Side-chain swaps in a minibinder against a Listeria PRD domain

The surface this binder covers, on a PRD domain-containing protein from Listeria, is mostly helical, with hydrophobic side chains and histidines toward the middle and charged residues around them. The binder is a 68-residue miniprotein that lays its second and third helices across that face. All structures and binding changes here come from a computer model judging predicted interfaces, and none is measured.

Target sequence: MSFETDWQMISERSGDAMFFEKVMKKAKTEAEHDGIFLEPAQELGLASHVAAMIRRGREGEMFTIEDKALFDEVSLDSLYLAARICGMVSGIHEDEKYLLSIHFETAKLN

Starting binder: SAAEIIAEVREAAEELDPDDPTSEAKGYRLVLRYVRGGVPPSQRRERRELTNEAYEILGDAMLRAANQ

Folding the sequences together gives this model.
Amino acid sequence: MSFETDWQMISERSGDAMFFEKVMKKAKTEAEHDGIFLEPAQELGLASHVAAMIRRGREGEMFTIEDKALFDEVSLDSLYLAARICGMVSGIHEDEKYLLSIHFETAKLN
Amino acid sequence: SAAEIIAEVREAAEELDPDDPTSEAKGYRLVLRYVRGGVPPSQRRERRELTNEAYEILGDAMLRAANQ
């Protein structure tokens, strides 16, 4: 059961599996309202990032992105969606939205 | 080509550093660059298959790194 086993491992890695599930449900619902439907492998990719992001917030591990031009191919709507999801998580740098937005932007073209 | 893109994704997956959030983004950015190229509707199935393969490669690498 590759998906379910992977999901469980990812949720535990977040350090707060219940909150991880809440964030992922919101991310999927918001994306679907915008017409974005993640494939299972894309969902796991998003989940891995969300789990790491929650863990970083819990542990106070912030990062910044020095070269934001690397994310120029991400549209504003994907970036705004990512920012809304990042806003659910305490203790993280706003630059998290750039990493998260990649998954939404890619899935727009499914 | 799709094979070249997958080879680059595998390379990014091998370079994945669990302590560096931008390292995990590298592979996913490669995939985005491909799909953003405006692939015509007649090629959507091929794009979808490539994207899924790339995400499986990167997802497996993420899990292996977390288990170290």

At the outset, the binder's second helix runs past the target's Phe63, Leu70, Phe71, Ile102 and Leu109, while its third reaches from the target's Glu39 to Ile10 and Arg13. Each mutant is made from the running best and compared with it.

Leu32Arg is predicted to weaken binding greatly. In the binder's second helix, Leu32 packs against the target's Glu73, Ile102, Glu105 and Thr106. Arginine forms salt bridges with both glutamates but lets go of Ile102, and the binder's hydrogen bonds to target His49 and the Leu109 backbone disappear. The new charge pairs apparently cannot replace a well-seated hydrophobic side chain.

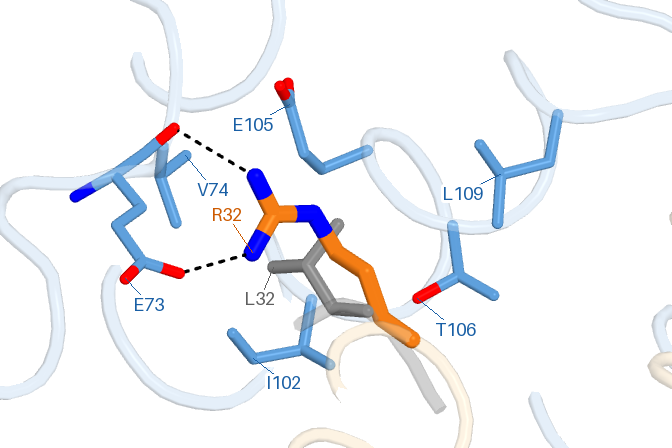
Leu32Arg near target Glu73, Ile102, Glu105 and Thr106, with the old side chain gray, the new one orange and target residues blue. Throughout, dashed lines are the polar contacts of just the one model drawn; some don't hold up in repeat predictions, and the text doesn't count them.

With Arg29Leu, on the same helix, predicted affinity increases. The arginine lies on the target's Leu70, Phe71 and Ile102 and hydrogen bonds to the Leu70 backbone. Leucine gives up that bond but keeps the packing, probably sparing the cost of holding a charge against a greasy patch. The binder's Arg33 and Arg36 also gain salt bridges to target Glu73. This mutant becomes the running best.

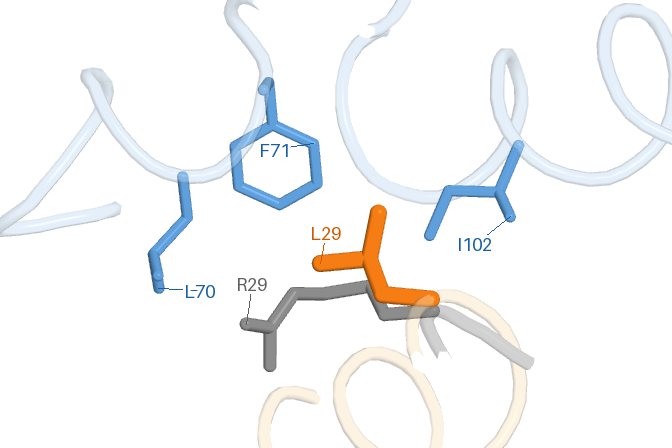
Arg29Leu beside target Leu70, Phe71 and Ile102.

Glu24Ser leaves predicted affinity about the same. The glutamate, early in the second helix, hydrogen bonds to target His49, whereas serine makes no lasting contact. That bond seems to be worth little on balance, and the swap is not kept.

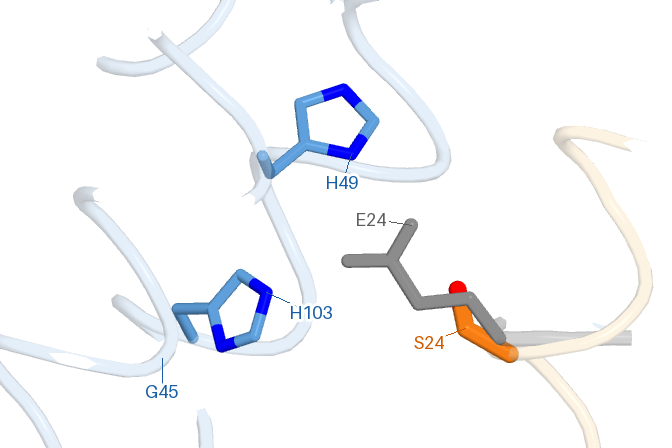
Glu24Ser with target Gly45, His49 and His103.

Arg33Pro/Arg48His/Leu63Phe is far inferior by the score. Proline removes the salt bridge from binder position 33 to target Glu73. On the third helix, His48 keeps contact with target Glu39 and adds a hydrogen bond, while the phenylalanine trades target Asp6 and Ile10 for Met1 and Met9. A proline within a helix is the natural suspect, since it cannot donate a backbone hydrogen bond, but the swaps are not separated.

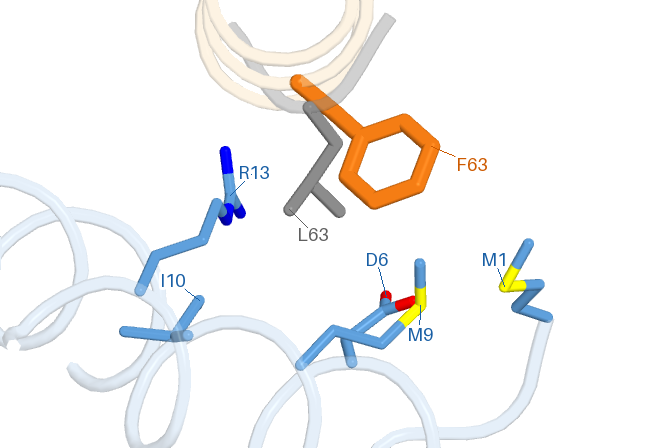
Leu63Phe among target Met1, Asp6, Met9, Ile10 and Arg13.

Ala25His is expected to reduce affinity. The alanine, in the second helix, sits against target Phe71, and histidine meets Leu99 instead. The binder's Leu29 also loses Phe71, and its Glu24 loses the bond to His49. The larger, more polar ring probably crowds a close fit.

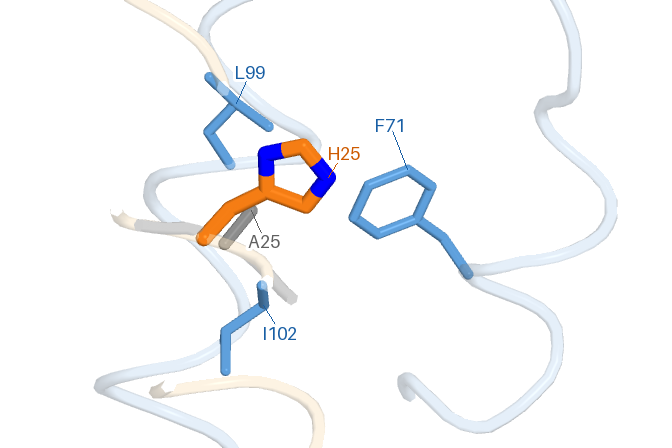
Ala25His next to target Phe71, Leu99 and Ile102.

For Leu29Tyr/Leu63Trp/Asn67Trp, predicted affinity decreases. Tyr29 hydrogen bonds to the target's Leu70 backbone but abandons the packing on Leu70, Phe71 and Ile102. Near the binder's C terminus, Trp63 keeps target Asp6 and Ile10, and Trp67 replaces a hydrogen bond to Arg13 with packing on Met9 and Arg13. Vacating the hydrophobic patch is a plausible cause, though any of the swaps may contribute.

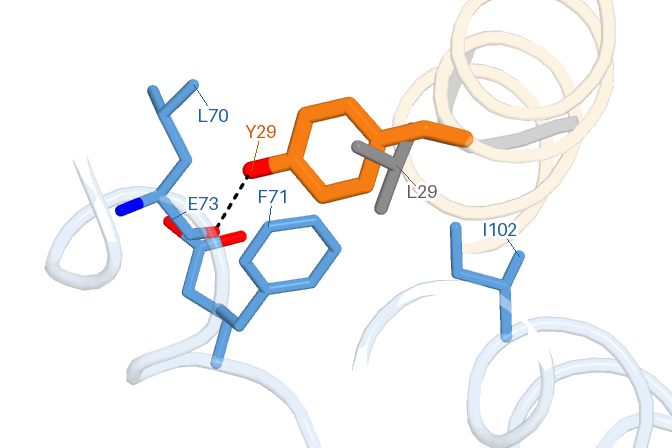
Leu29Tyr with target Leu70, Phe71, Glu73 and Ile102.

Tyr28Phe makes no real difference to predicted binding. Either ring, projecting from the second helix, rests on the target's Ile102 and His103, so the hydroxyl looks dispensable. The running best keeps its tyrosine.

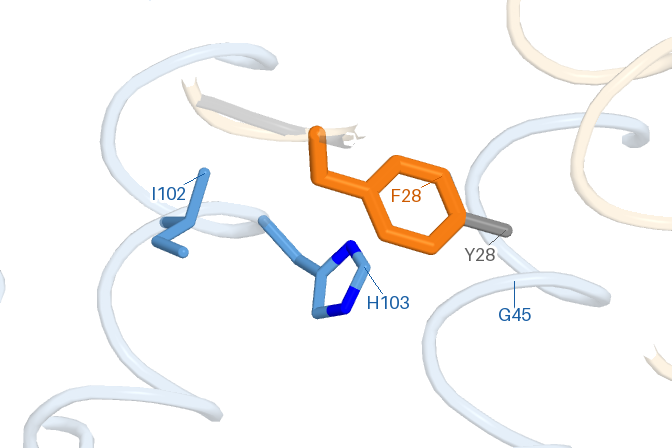
Tyr28Phe against target Ile102 and His103.

Pro21Ile is predicted to weaken binding. The proline, at the start of the second helix, touches target Phe63, and isoleucine adds Arg56 and Leu99. Yet binder Leu29 slips off target Phe71, and binder Glu24 loses His49. Proline suits the first turn of a helix, and replacing it may alter how the helix sits.

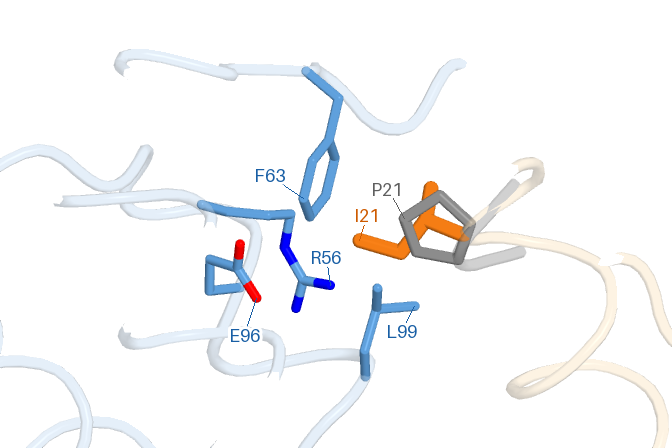
Pro21Ile near target Arg56, Phe63 and Leu99.

Glu24Leu is expected to enhance affinity. The hydrogen bond to target His49 goes, and leucine only grazes His49 and Leu99. Elsewhere, the binder's Pro18 backbone bonds to target Arg56, its Asp19 pairs with Arg55, and its Met62 packs on Ser48. Since serine gave no gain, removing the charge is not enough; a nonpolar side chain may let this region settle more favorably. Leu24 joins Leu29 in the running best.

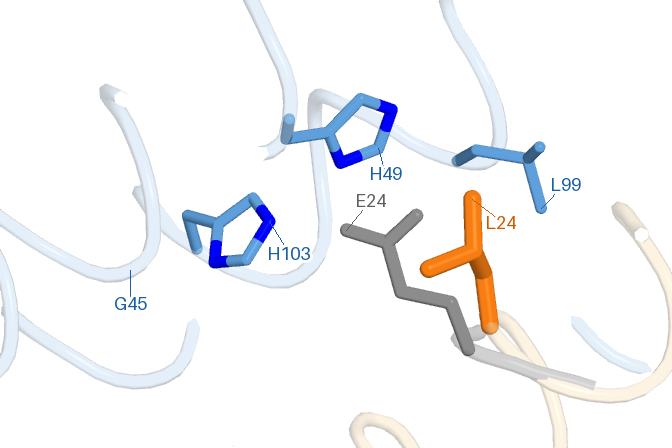
Glu24Leu with target His49, Leu99 and His103.

Pro21Phe is inferior by the score. The ring extends the proline's contact with target Phe63 to Ile65, Leu70, Phe71 and Leu99, while binder Arg36 loses target Leu109 and binder Asn52 loses its hydrogen bond to Glu39. As with isoleucine, broader local packing does not pay, which again suggests that proline matters for the helix's geometry.

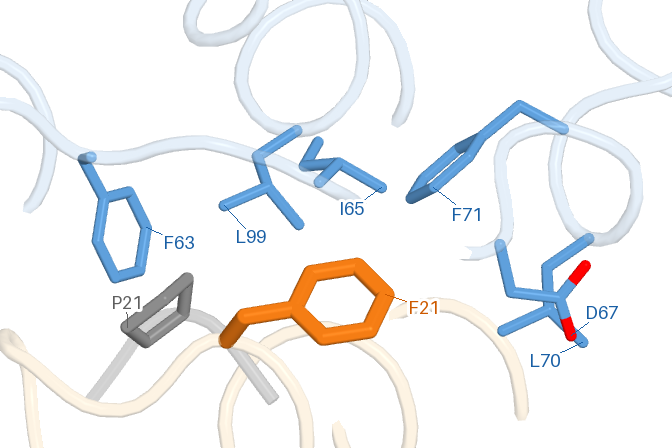
Pro21Phe among target Phe63, Ile65, Leu70, Phe71 and Leu99.

With Pro21Trp/Arg36Tyr/Tyr55Thr, predicted affinity decreases sharply. The model cannot place this binder reliably, so its new contacts are unknown. Besides the proline on target Phe63, the swaps remove Arg36, which pairs with target Glu73 and Glu105, and the third helix's Tyr55, which lies over target Ala41, Gln42 and Gly45 and hydrogen bonds to His103. Threonine is probably too short to span that surface, but no single swap can be blamed.

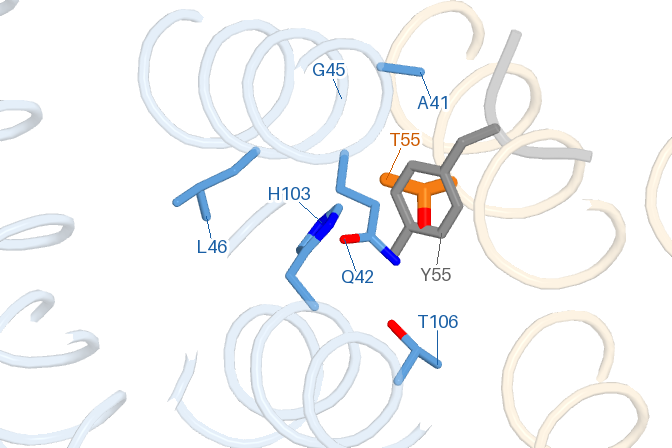
Tyr55Thr with target Ala41, Gln42, Gly45 and His103.

Leu63Ile is about level with the running best by the score. Isoleucine keeps target Ile10 and the backbone hydrogen bond to Arg13, exchanging Asp6 for Met9. Either aliphatic shape seems to fit, and the swap is not adopted.

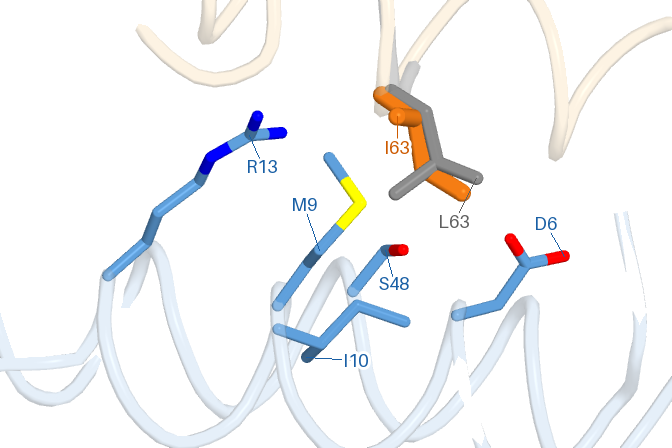
Leu63Ile beside target Asp6, Met9, Ile10 and Arg13.

Leu24Met/Leu63Ile/Ala66Leu is predicted to strengthen binding. Flexible Met24 packs on the target's His49 and Leu99, which leucine only brushed, and Ile63 covers target Asp6, Met9 and Ile10. Late in the third helix, Ala66 touched only target Arg13; leucine also reaches Ile10, Ser48 and Ala52, and its backbone bonds to Arg55. Because Leu63Ile alone was neutral, the gain probably comes from better filling at position 24, position 66 or both. All three swaps enter the running best.

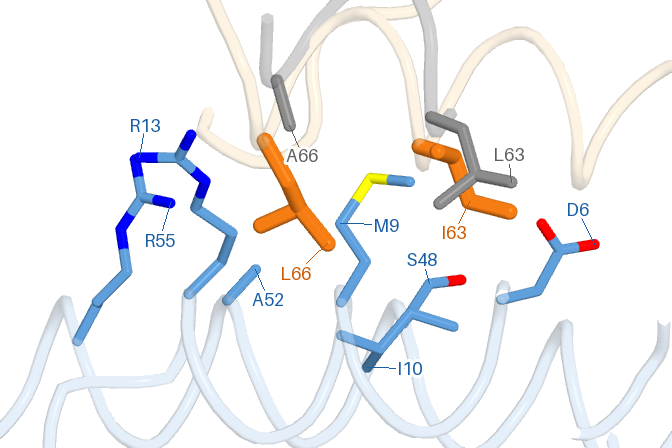
Leu63Ile and Ala66Leu with target Met9, Ile10, Arg13, Ser48, Ala52 and Arg55.

Leu29Val leaves predicted affinity essentially unchanged. The shorter side chain loses target Leu70 but holds Phe71 and Ile102, which may be the more important part of the patch. Leucine stays.

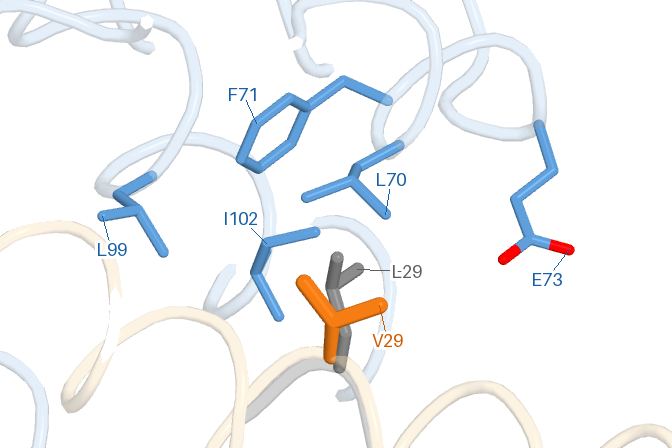
Leu29Val near target Leu70, Phe71 and Ile102.

Arg48Tyr is expected to reduce affinity. Both side chains pack on target Glu39, but tyrosine offers the acid no positive charge. The binder's Asn52, a turn away, loses its hydrogen bond and packing with Glu39, and binder Asp19 ends up near the like-charged target Glu61. Either change could contribute.

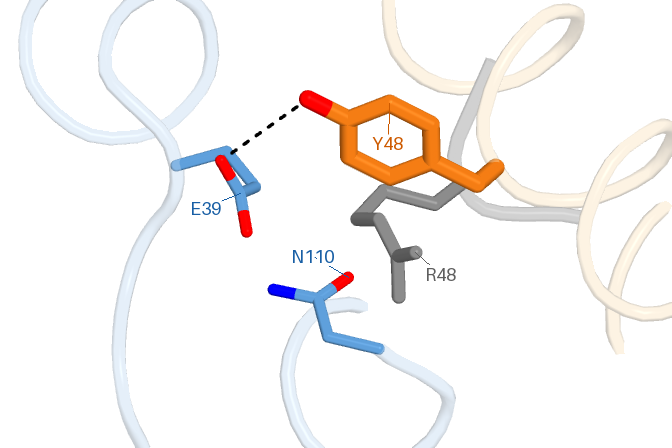
Arg48Tyr with target Glu39 and Asn110.

Tyr28Asn is inferior by the score. Asparagine still touches target Ile102 but replaces packing on His103 with a hydrogen bond. The binder's Pro18 and Asp19 lose their polar links to target Arg56, and its Met24 leaves Leu99. Given that phenylalanine was tolerated, the aromatic ring appears to be what counts.

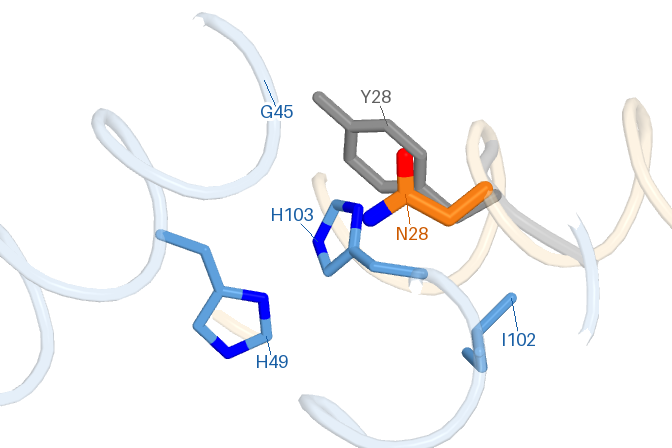
Tyr28Asn next to target His49, Ile102 and His103.

The best design overall therefore carries Glu24Met/Arg29Leu/Leu63Ile/Ala66Leu. It is far superior to the start by the score, and its interface is predicted with confidence.

Final binder: SAAEIIAEVREAAEELDPDDPTSMAKGYLLVLRYVRGGVPPSQRRERRELTNEAYEILGDAMIRALNQ

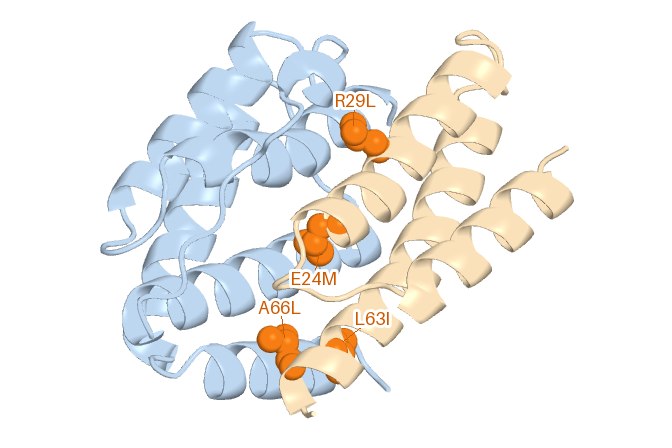
The whole final complex, with the target pale blue, the binder pale orange and the side chains that differ from the start as orange spheres.

For this target, the predictions favor nonpolar side chains of the right size along the binder's second helix: methionine or leucine at 24 by target His49 and Leu99, an aromatic ring at 28 on Ile102 and His103, leucine or valine at 29 on Phe71, and leucine at 32 by Thr106. They prefer to keep proline at 21 and alanine at 25. On the third helix, leucine or isoleucine at 63 suits the area around target Ile10, as does leucine at 66, though that was tested only in combination. Binder Tyr55 over target Gly45 and His103, and Arg33 and Arg36 facing Glu73, also look worth keeping, with the same caveat. Arginine at 48, near target Glu39, is preferred to tyrosine.

The predictions discourage arginine at binder positions 29 and 32, bulkier residues at 21 and 25, a small polar residue at 28, and probably proline within a helix. An added contact is a poor guide by itself, because it often comes with the loss of others elsewhere on the interface.